# A minibinder against the basic face of RNA-binding protein S4

The starting design is an acidic, 67-residue minibinder that sets its strands, its loops and a helix against a lysine- and arginine-rich surface of RNA-binding protein S4 from Acetobacteraceae. All structures and outcomes here are computed predictions, and none has been measured.

Target sequence: MTAGDAGARDAGPEVGGAEDRDWQRLDKWLWCARVAKTRALCARLVEQGSVRINRQPTDKPHARLRPGDVLTFAVGTRAPVRVWRVRALAGRRGPASEARALYEDLSDPSPPGPFPGATGA

Starting binder sequence: MIITYLLVAEDGTVVAIEADIEEEDEEIKELFEAKLGGSTATEIEADDDDTQLYQIGDKIYYFGALE

The predicted pose of the binder on its target:
């Protein structure tokens, strides 16, 4: 028996529905991580193209985010770009200390491939 | 980016504040508390992931933001 059908080992079925799935909607995770104060604002940051997952731009608030993914984003027009690694999916939007446990802030002396506008920076 | 945040009670009461999107959650709560007579705002659980609720005094408010 070869591993030729290893991809069928449930990449699909395990992502079902409940709190125990291995991914979370991007907008919900951002909200739980306190990136913005409402779910709707988090969704709008995503829709504006302000967020990348693993260097890939997305405009879908329902994009799937998993532990280990790297987010690159900015909030507002003057805020510095932030680069966070997802440490965990969120069970709820808790206090700020709980939110900080959801991610690792990657101090960036060598920024990753930036947004297209970063040619001047 | 300046955001208008709202608290809306079921009796139709609306409270609004303006703050930069980067303002800390505690500062937003303090602004609402001041507008509502100083009663402490406590975030409470909602049944729905899209709903954010605060109890302030004897009322429950829905929290949101204008675009």
């Amino acid at each position: 028996m070869t591993a030729g059908d290893a991809g069928a080992r449930d990449a699909g079925p395990e992502v079902g529905g409940a709190e125990d799935r291995d991914w979370q909607r991007l907008d919900k995770w951002l909200w739980c991580a306190r990136v913005a104060k409402t779910r709707a604002l988090c969704a709008r940051l995503v829709e504006q193209g302000s967020v990348r997952i693993n260097r890939q731009p997305t405009d879908k608030p329902h994009a799937r985010l998993r532990p280990g993914d790297v987010l690159t984003f900015a909030v507002g027009t003057r805020a510095p770009v932030r680069v966070w690694r997802v440490r965990a999916l969120a069970g709820r939007r808790g206090p700020a200390s709980e939110a900080r446990a959801l991610y690792e802030d990657l101090s960036d002396p060598s920024p990753p491939g930036p947004f297209p506008g970063a040619t001047g920076a | 980016m300046i955001i208008t945040y709202l608290l809306v009670a079921e009796d139709g009461t609306v409270v609004a504040i303006e703050a930069d999107i980067e303002e800390e959650d505690e500062e937003i709560k303090e602004l609402f508390e001041a507008k509502l007579g100083g009663s402490t705002a406590t975030e409470i659980e909602a049944d729905d992931d899209d709903t954010q609720l605060y109890q302030i005094g004897d009322k429950i408010y829905y929290f949101g933001a204008l675009e």

The binder's Ile3, Tyr5 and Ala65 gather around target Leu41, while its Tyr5, Ile28 and Phe63 lie against target Lys37. Salt bridges come from the binder's Asp25, Glu43, Asp49, Asp50 and Glu67. Substitutions are always in the binder, and each design is built on and compared with the best so far, called the reference.

## Around target Lys37 and Leu41

E23R+D25Q yields a binder predicted to grip the target far less firmly than the starting reference. Binder Glu23 hydrogen-bonds through its backbone to target Lys37, and binder Asp25 pairs with target Arg34, Lys37 and Arg93. The variant cannot be placed reliably, so its contacts are unknown. Removing acids and adding arginine beside this basic cluster probably spoils the charge match.

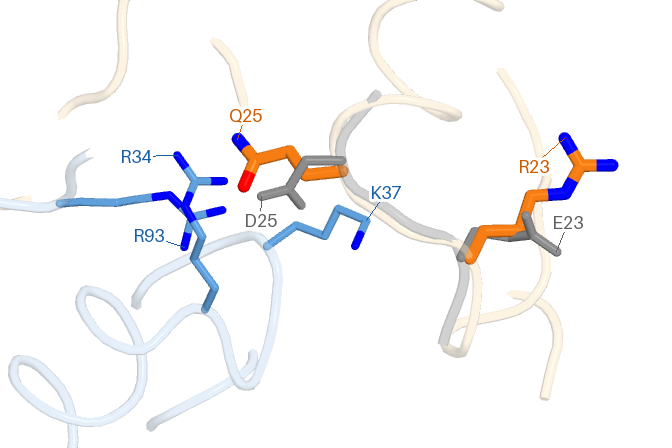
D25Q+E23R is overlaid on the reference pose near target Arg34, Lys37 and Arg93, with old side chains gray, new ones orange and target residues blue. Only one of the repeated predictions is pictured each time, with dashes for its possible hydrogen bonds; some don't hold up in repeat predictions, and the text doesn't count them.

The predicted outcome of Y5F+E23D+E24V is a large loss of binding. Binder Tyr5, against target Lys37 and Leu41, loses its hydroxyl. Binder Glu23 is shortened, and Glu24, which only grazes that lysine, loses its charge. No dependable pose emerges to show which change matters.

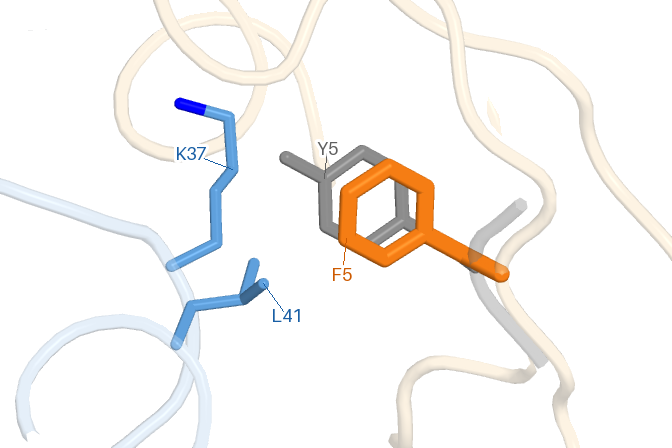
Y5F is overlaid on the reference pose beside target Lys37 and Leu41.

The Y5W+D25Y variant's modelled grip is much looser than before. Its placement is uncertain, but tryptophan may crowd the space beside target Lys37 and Leu41, and tyrosine cannot reproduce the salt bridges of binder Asp25.

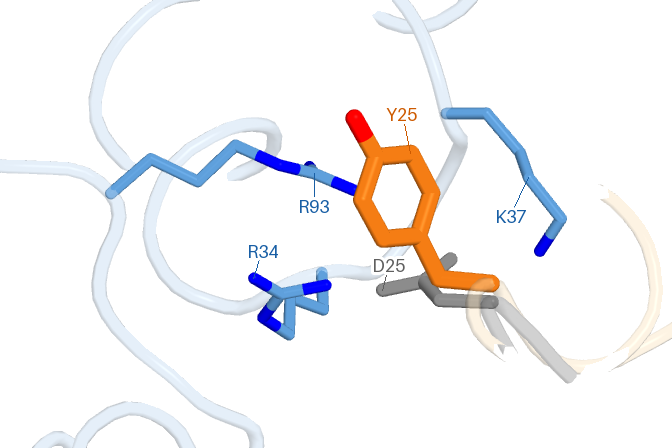
D25Y is overlaid on the reference pose among target Arg34, Lys37 and Arg93.

With Y5F+Q52S, the binder is predicted to hold the target less firmly. Binder Gln52 rests on target Trp31 and hydrogen-bonds to it and to the backbone of target Lys37. Serine may be too short to do the same, but the new pose is unresolved, and the missing tyrosine hydroxyl could equally be responsible.

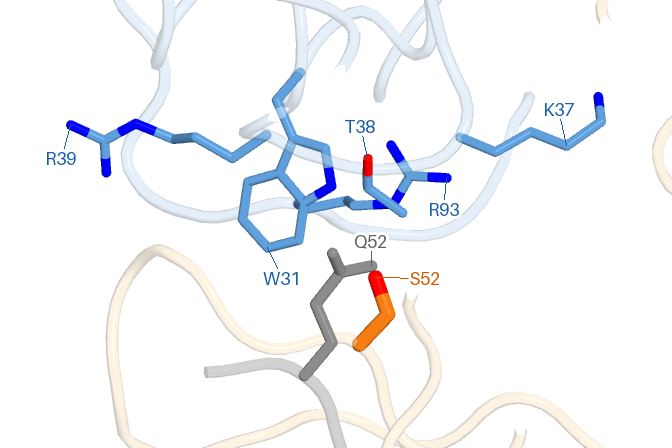
Q52S is shown with target Trp31, Lys37, Thr38, Arg39 and Arg93.

## The target's Val75 loop and Trp31

The computed binding outcome for Y5E+E22M, against the reference, is a large loss. The binder trades an aromatic ring beside target Leu41 for a charge, and loses the acid that lies against target Ala79. Either could be costly, and there is no trustworthy pose to distinguish them.

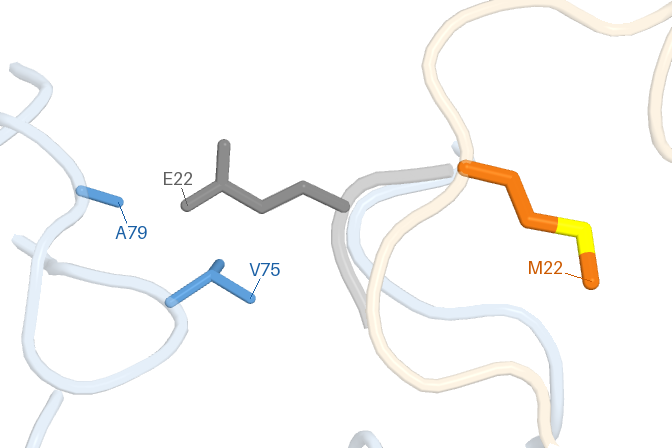
E22M is overlaid on the reference pose near target Val75 and Ala79.

I21R+E43R yields a binder expected to grip far less firmly than the reference. Binder Ile21 makes a nonpolar contact with target Val75, and binder Glu43 pairs with target Arg34. The variant finds no convincing position, plausibly because one arginine brings charge to a greasy contact while the other turns attraction into repulsion.

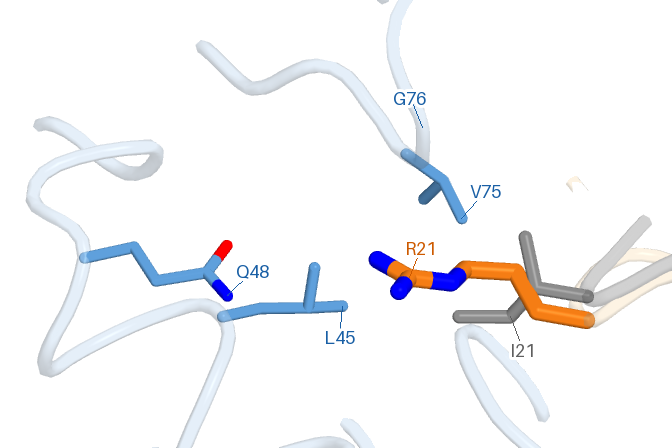
I21R is overlaid on the reference pose beside target Leu45, Gln48, Val75 and Gly76.

The predicted outcome of Y5E+Q52I is a steep loss of binding. The binder again gives up the ring against target Lys37 and Leu41, and isoleucine cannot make the side-chain hydrogen bonds of binder Gln52. The new contacts are uncertain, and the starting design remains the reference.

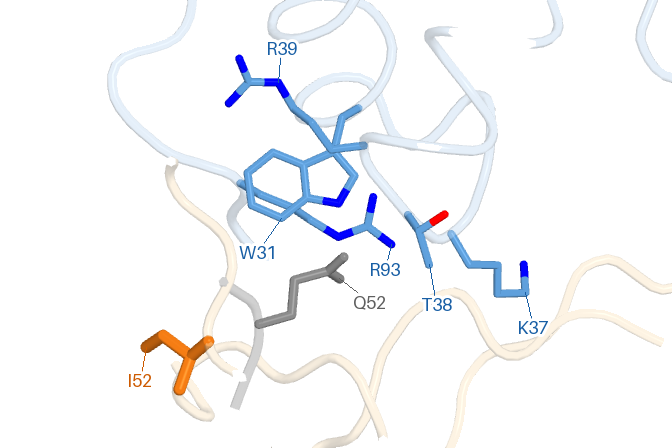
Q52I is overlaid on the reference pose near target Trp31, Lys37 and Thr38.

## From target Lys28 to Arg44

The I28V+E67Q variant's predicted grip is tighter than before. Binder Val28, though smaller than isoleucine, still touches target Lys37. Binder Gln67 lies against target Arg44, where glutamate formed a salt bridge. These contacts do not explain the gain, but they suggest that this bridge is dispensable. Both substitutions enter the reference.

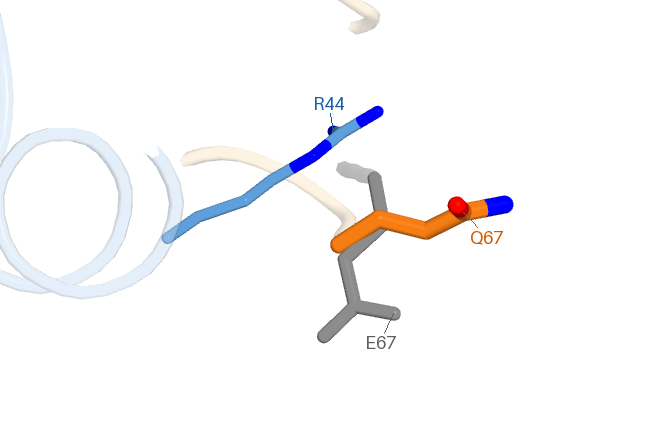
E67Q is shown beside target Arg44.

With D49P+T51E+F63L, the binder is modelled as holding less firmly. Binder Asp49 loses its salt bridge to target Lys28, and the proline merely brushes target Trp31 and Gly91. Binder Glu51 grazes that tryptophan, where threonine had no lasting contact, and binder Leu63 keeps target Thr38 but loses Lys37. Binder Glu22 gains contact with target Gly76 and hydrogen bonds to the backbone of Thr77 and Arg78, apparently without making up the difference.

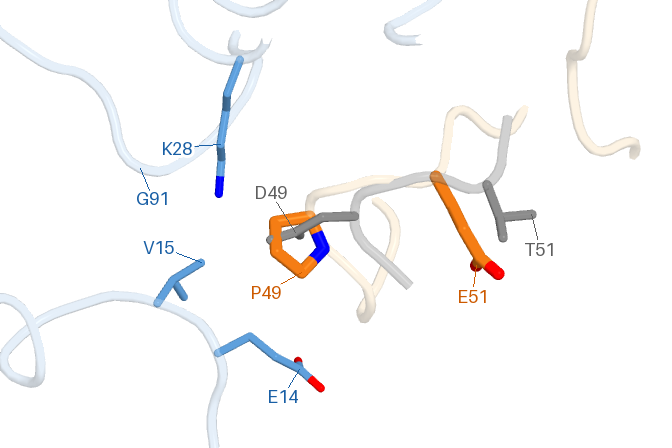
D49P+T51E is shown with target Glu14, Val15, Lys28 and Gly91.

The computed binding outcome for Q52A+F63L is a gain over the reference. Binder Ala52 gives up glutamine's hydrogen bonds and only skims target Trp31 and Lys37, while binder Leu63 touches target Lys37 and Thr38 as phenylalanine did. Elsewhere, binder Glu22 gains contact with target Arg78, and binder Asp50 pairs with target Lys28.

Smaller side chains may let the binder settle differently. The result also cautions against blaming earlier losses simply on the missing Gln52 hydrogen bonds or on F63L. Both substitutions are carried forward.

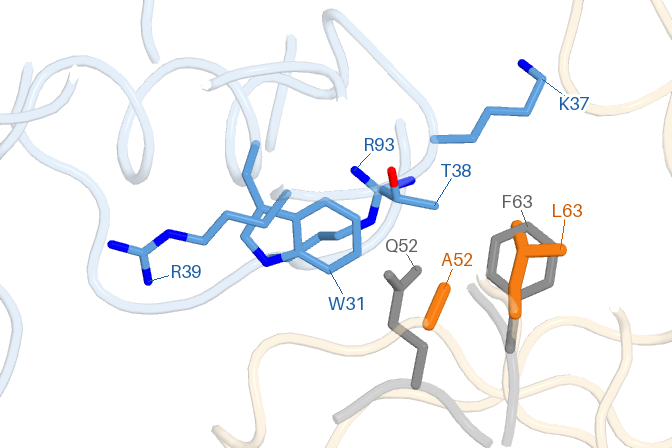
Q52A+F63L is shown with target Trp31, Lys37, Thr38, Arg39 and Arg93.

K29A+D49P yields a binder predicted to grip far less firmly than this new reference. Neither binder Lys29 nor Asp49 has a persistent target contact in that reference, and the variant has no reliable pose, so contacts offer no explanation. Proline restricts the backbone and might disturb the loop carrying binder Asp50.

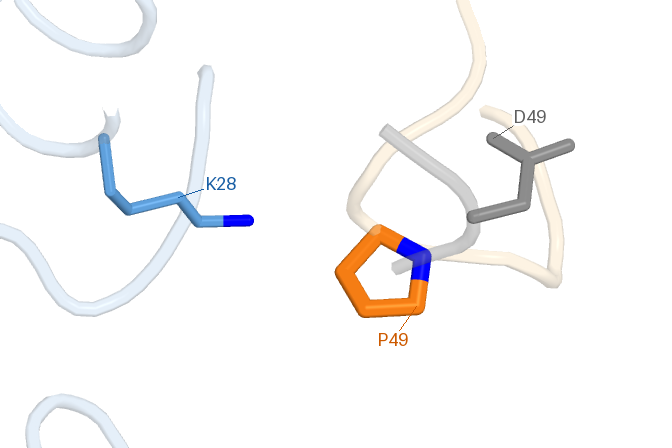
D49P is overlaid on the reference pose near target Lys28.

The modelled outcome of E24D+L63N is a large loss of binding. Binder Glu24 scarcely reaches target Lys37, whereas binder Leu63 sits against Lys37 and Thr38. Those target side chains offer nonpolar surface despite their polar groups, and asparagine probably suits it poorly. The uncertain pose and accompanying substitution leave this unproven.

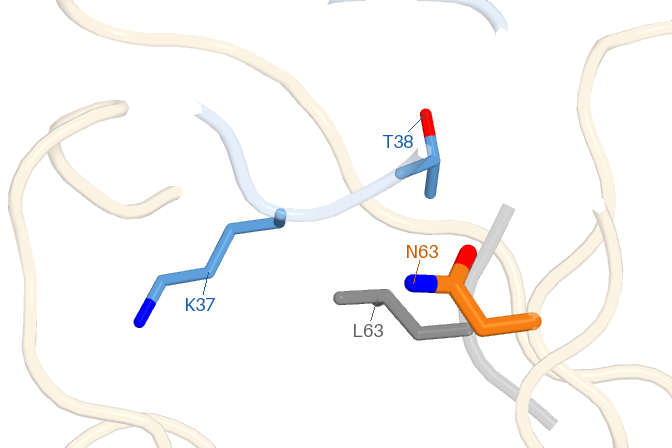
L63N is shown beside target Lys37 and Thr38.

## The binder's framework and contact loops

The A41V+T42V variant's predicted grip is far looser than before. Binder Ala41 and Thr42 make no sustained target contact, and the variant cannot be positioned with confidence. The cause may be indirect, perhaps a disturbance of the strand they share with binder Glu43.

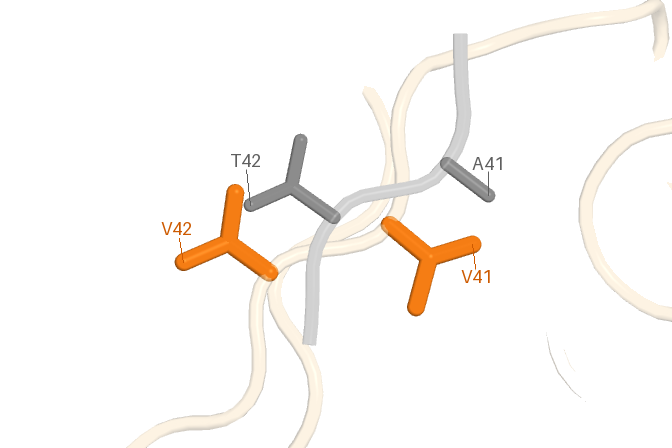
A41V+T42V is shown with no target residue close enough to draw.

With E22A+D25T+A65S, the binder is expected to hold much less firmly. In the reference, binder Glu22 hydrogen-bonds to the backbone of target Thr77, Arg78 and Ala79, binder Asp25 pairs with target Arg34 and Lys37, and binder Ala65 touches target Leu41. The new arrangement is unclear, but removing both acids and placing a hydroxyl beside leucine could weaken several patches together.

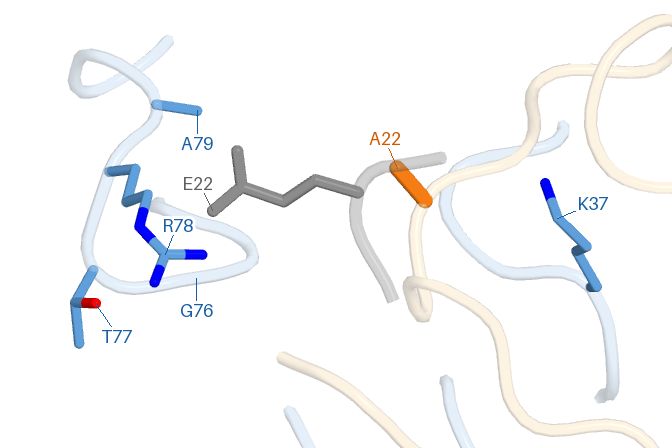
E22A is overlaid on the reference pose near target Lys37 and the Gly76 to Ala79 loop.

The predicted binding outcome for T13E+L31M+S39K, relative to the reference, is a gain. These binder positions lie in a strand, the helix and a loop, respectively, and none steadily touches the target before or after. Contacts cannot account for the improvement, which might arise within the binder's fold. All three substitutions are kept.

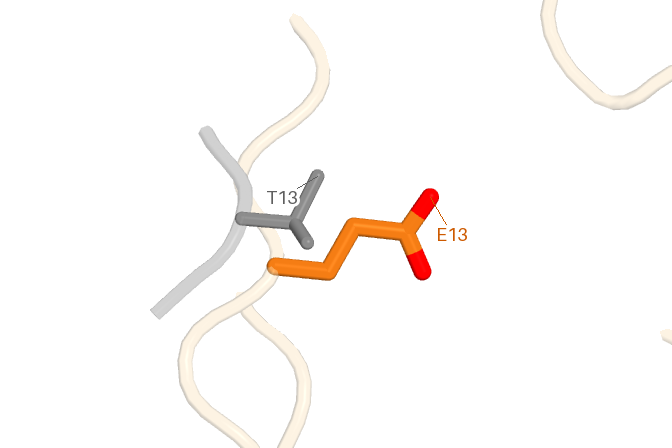
T13E is shown with no target residue within drawing range.

E23A+D49P yields a binder computed to grip far less firmly than the reference. Binder Ala23 preserves the backbone hydrogen bond to target Lys37. Binder Pro49 even gains a backbone hydrogen bond to target Trp31, where aspartate had no stable contact. The loss is not evident from these contacts, though reduced negative charge or loop strain could contribute.

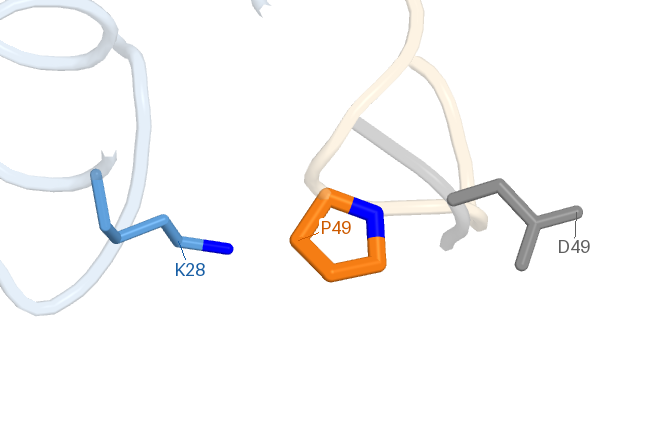
D49P is shown near target Lys28, with the old binder laid onto the new pose.

The predicted outcome of E30R+Y62T is a gain in binding. Neither binder position, 30 in the helix or 62 in a strand, keeps contact with the target before or after. However, binder Glu22 now touches target Val75, and the backbone of binder Asp49 hydrogen-bonds to target Lys28 and Trp31, while binder Asp50 loses its packing against target Arg39. An indirect adjustment of the loops may be responsible, and the pair joins the reference.

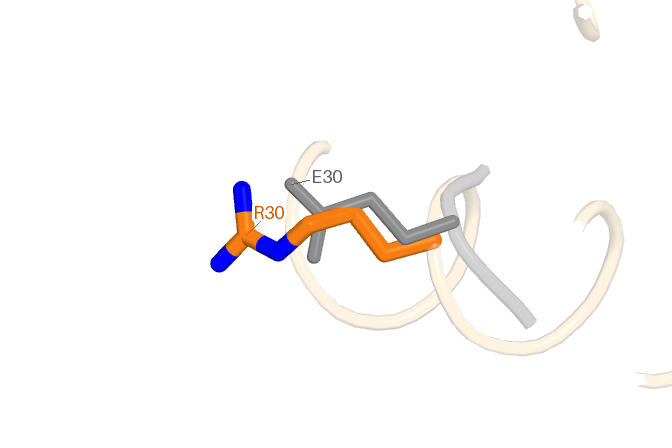
E30R is shown with no target residue near enough to include.

The I21L+D49P+I60T variant's modelled grip is much looser than before. In the reference, binder Ile21 fits against target Leu45 and Val75, while binder Ile60 has no regular target contact. Binder Asp49 adds to its backbone bonds a salt bridge with target Lys28, contact with Arg92 and a hydrogen bond to the backbone of Arg93. Proline could disrupt this network, although the variant lacks a credible pose and the other substitutions may share the cost.

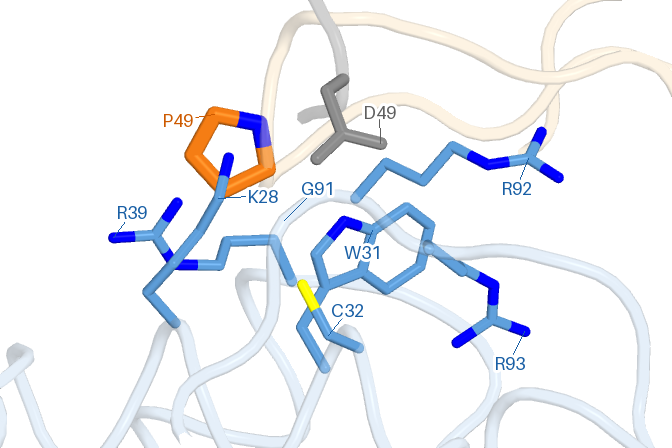
D49P is overlaid on the reference pose among target Lys28, Trp31, Arg92 and Arg93.

## The whole interface

The best design is the reference reached with E30R+Y62T, predicted to bind far better than the start. It carries T13E+I28V+E30R+L31M+S39K+Q52A+Y62T+F63L+E67Q.

Final binder sequence: MIITYLLVAEDGEVVAIEADIEEEDEEVKRMFEAKLGGKTATEIEADDDDTALYQIGDKIYTLGALQ

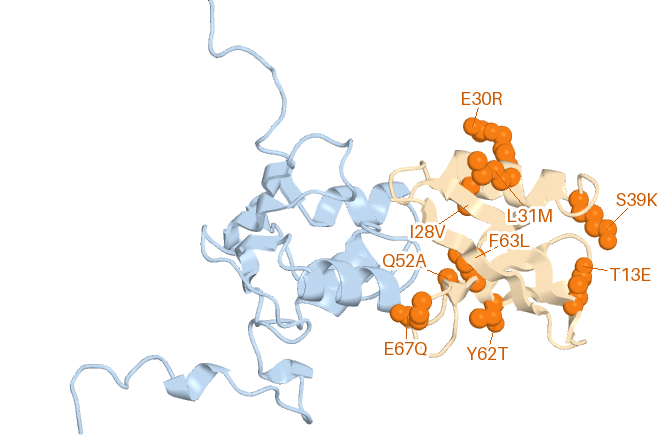
The final complex shows the target in pale blue and the binder in pale orange, with side chains that differ from the start as orange spheres.

The predictions favor acids facing the target's basic residues. Binder Asp25 pairs with target Arg34 and Lys37, binder Glu43 with target Arg34 and Arg93, and binder Glu45 with target Arg92. Binder Asp49 and Asp50 share target Lys28, with Asp50 also reaching target Arg39. Binder Glu22 engages the target backbone from Thr77 to Ala79, while binder position 23 holds target Lys37 through its own backbone.

They also favor largely nonpolar packing: binder Ile3, Tyr5 and Ala65 at target Leu41, binder Ile21 at target Leu45 and Val75, and binder Tyr5 and Val28 along target Lys37. Modest side chains suffice elsewhere, with binder Ala52 on target Trp31 and binder Leu63 on target Thr38.

Because every substitution comes with others, advice on single positions remains an inference. The predictions disfavor binders that replace Tyr5, remove the acids at 22, 25 or 43, put proline at 49, or bring polar or charged groups to 21, 63 or 65. They favor keeping the acidic contacts in place around compact nonpolar ones.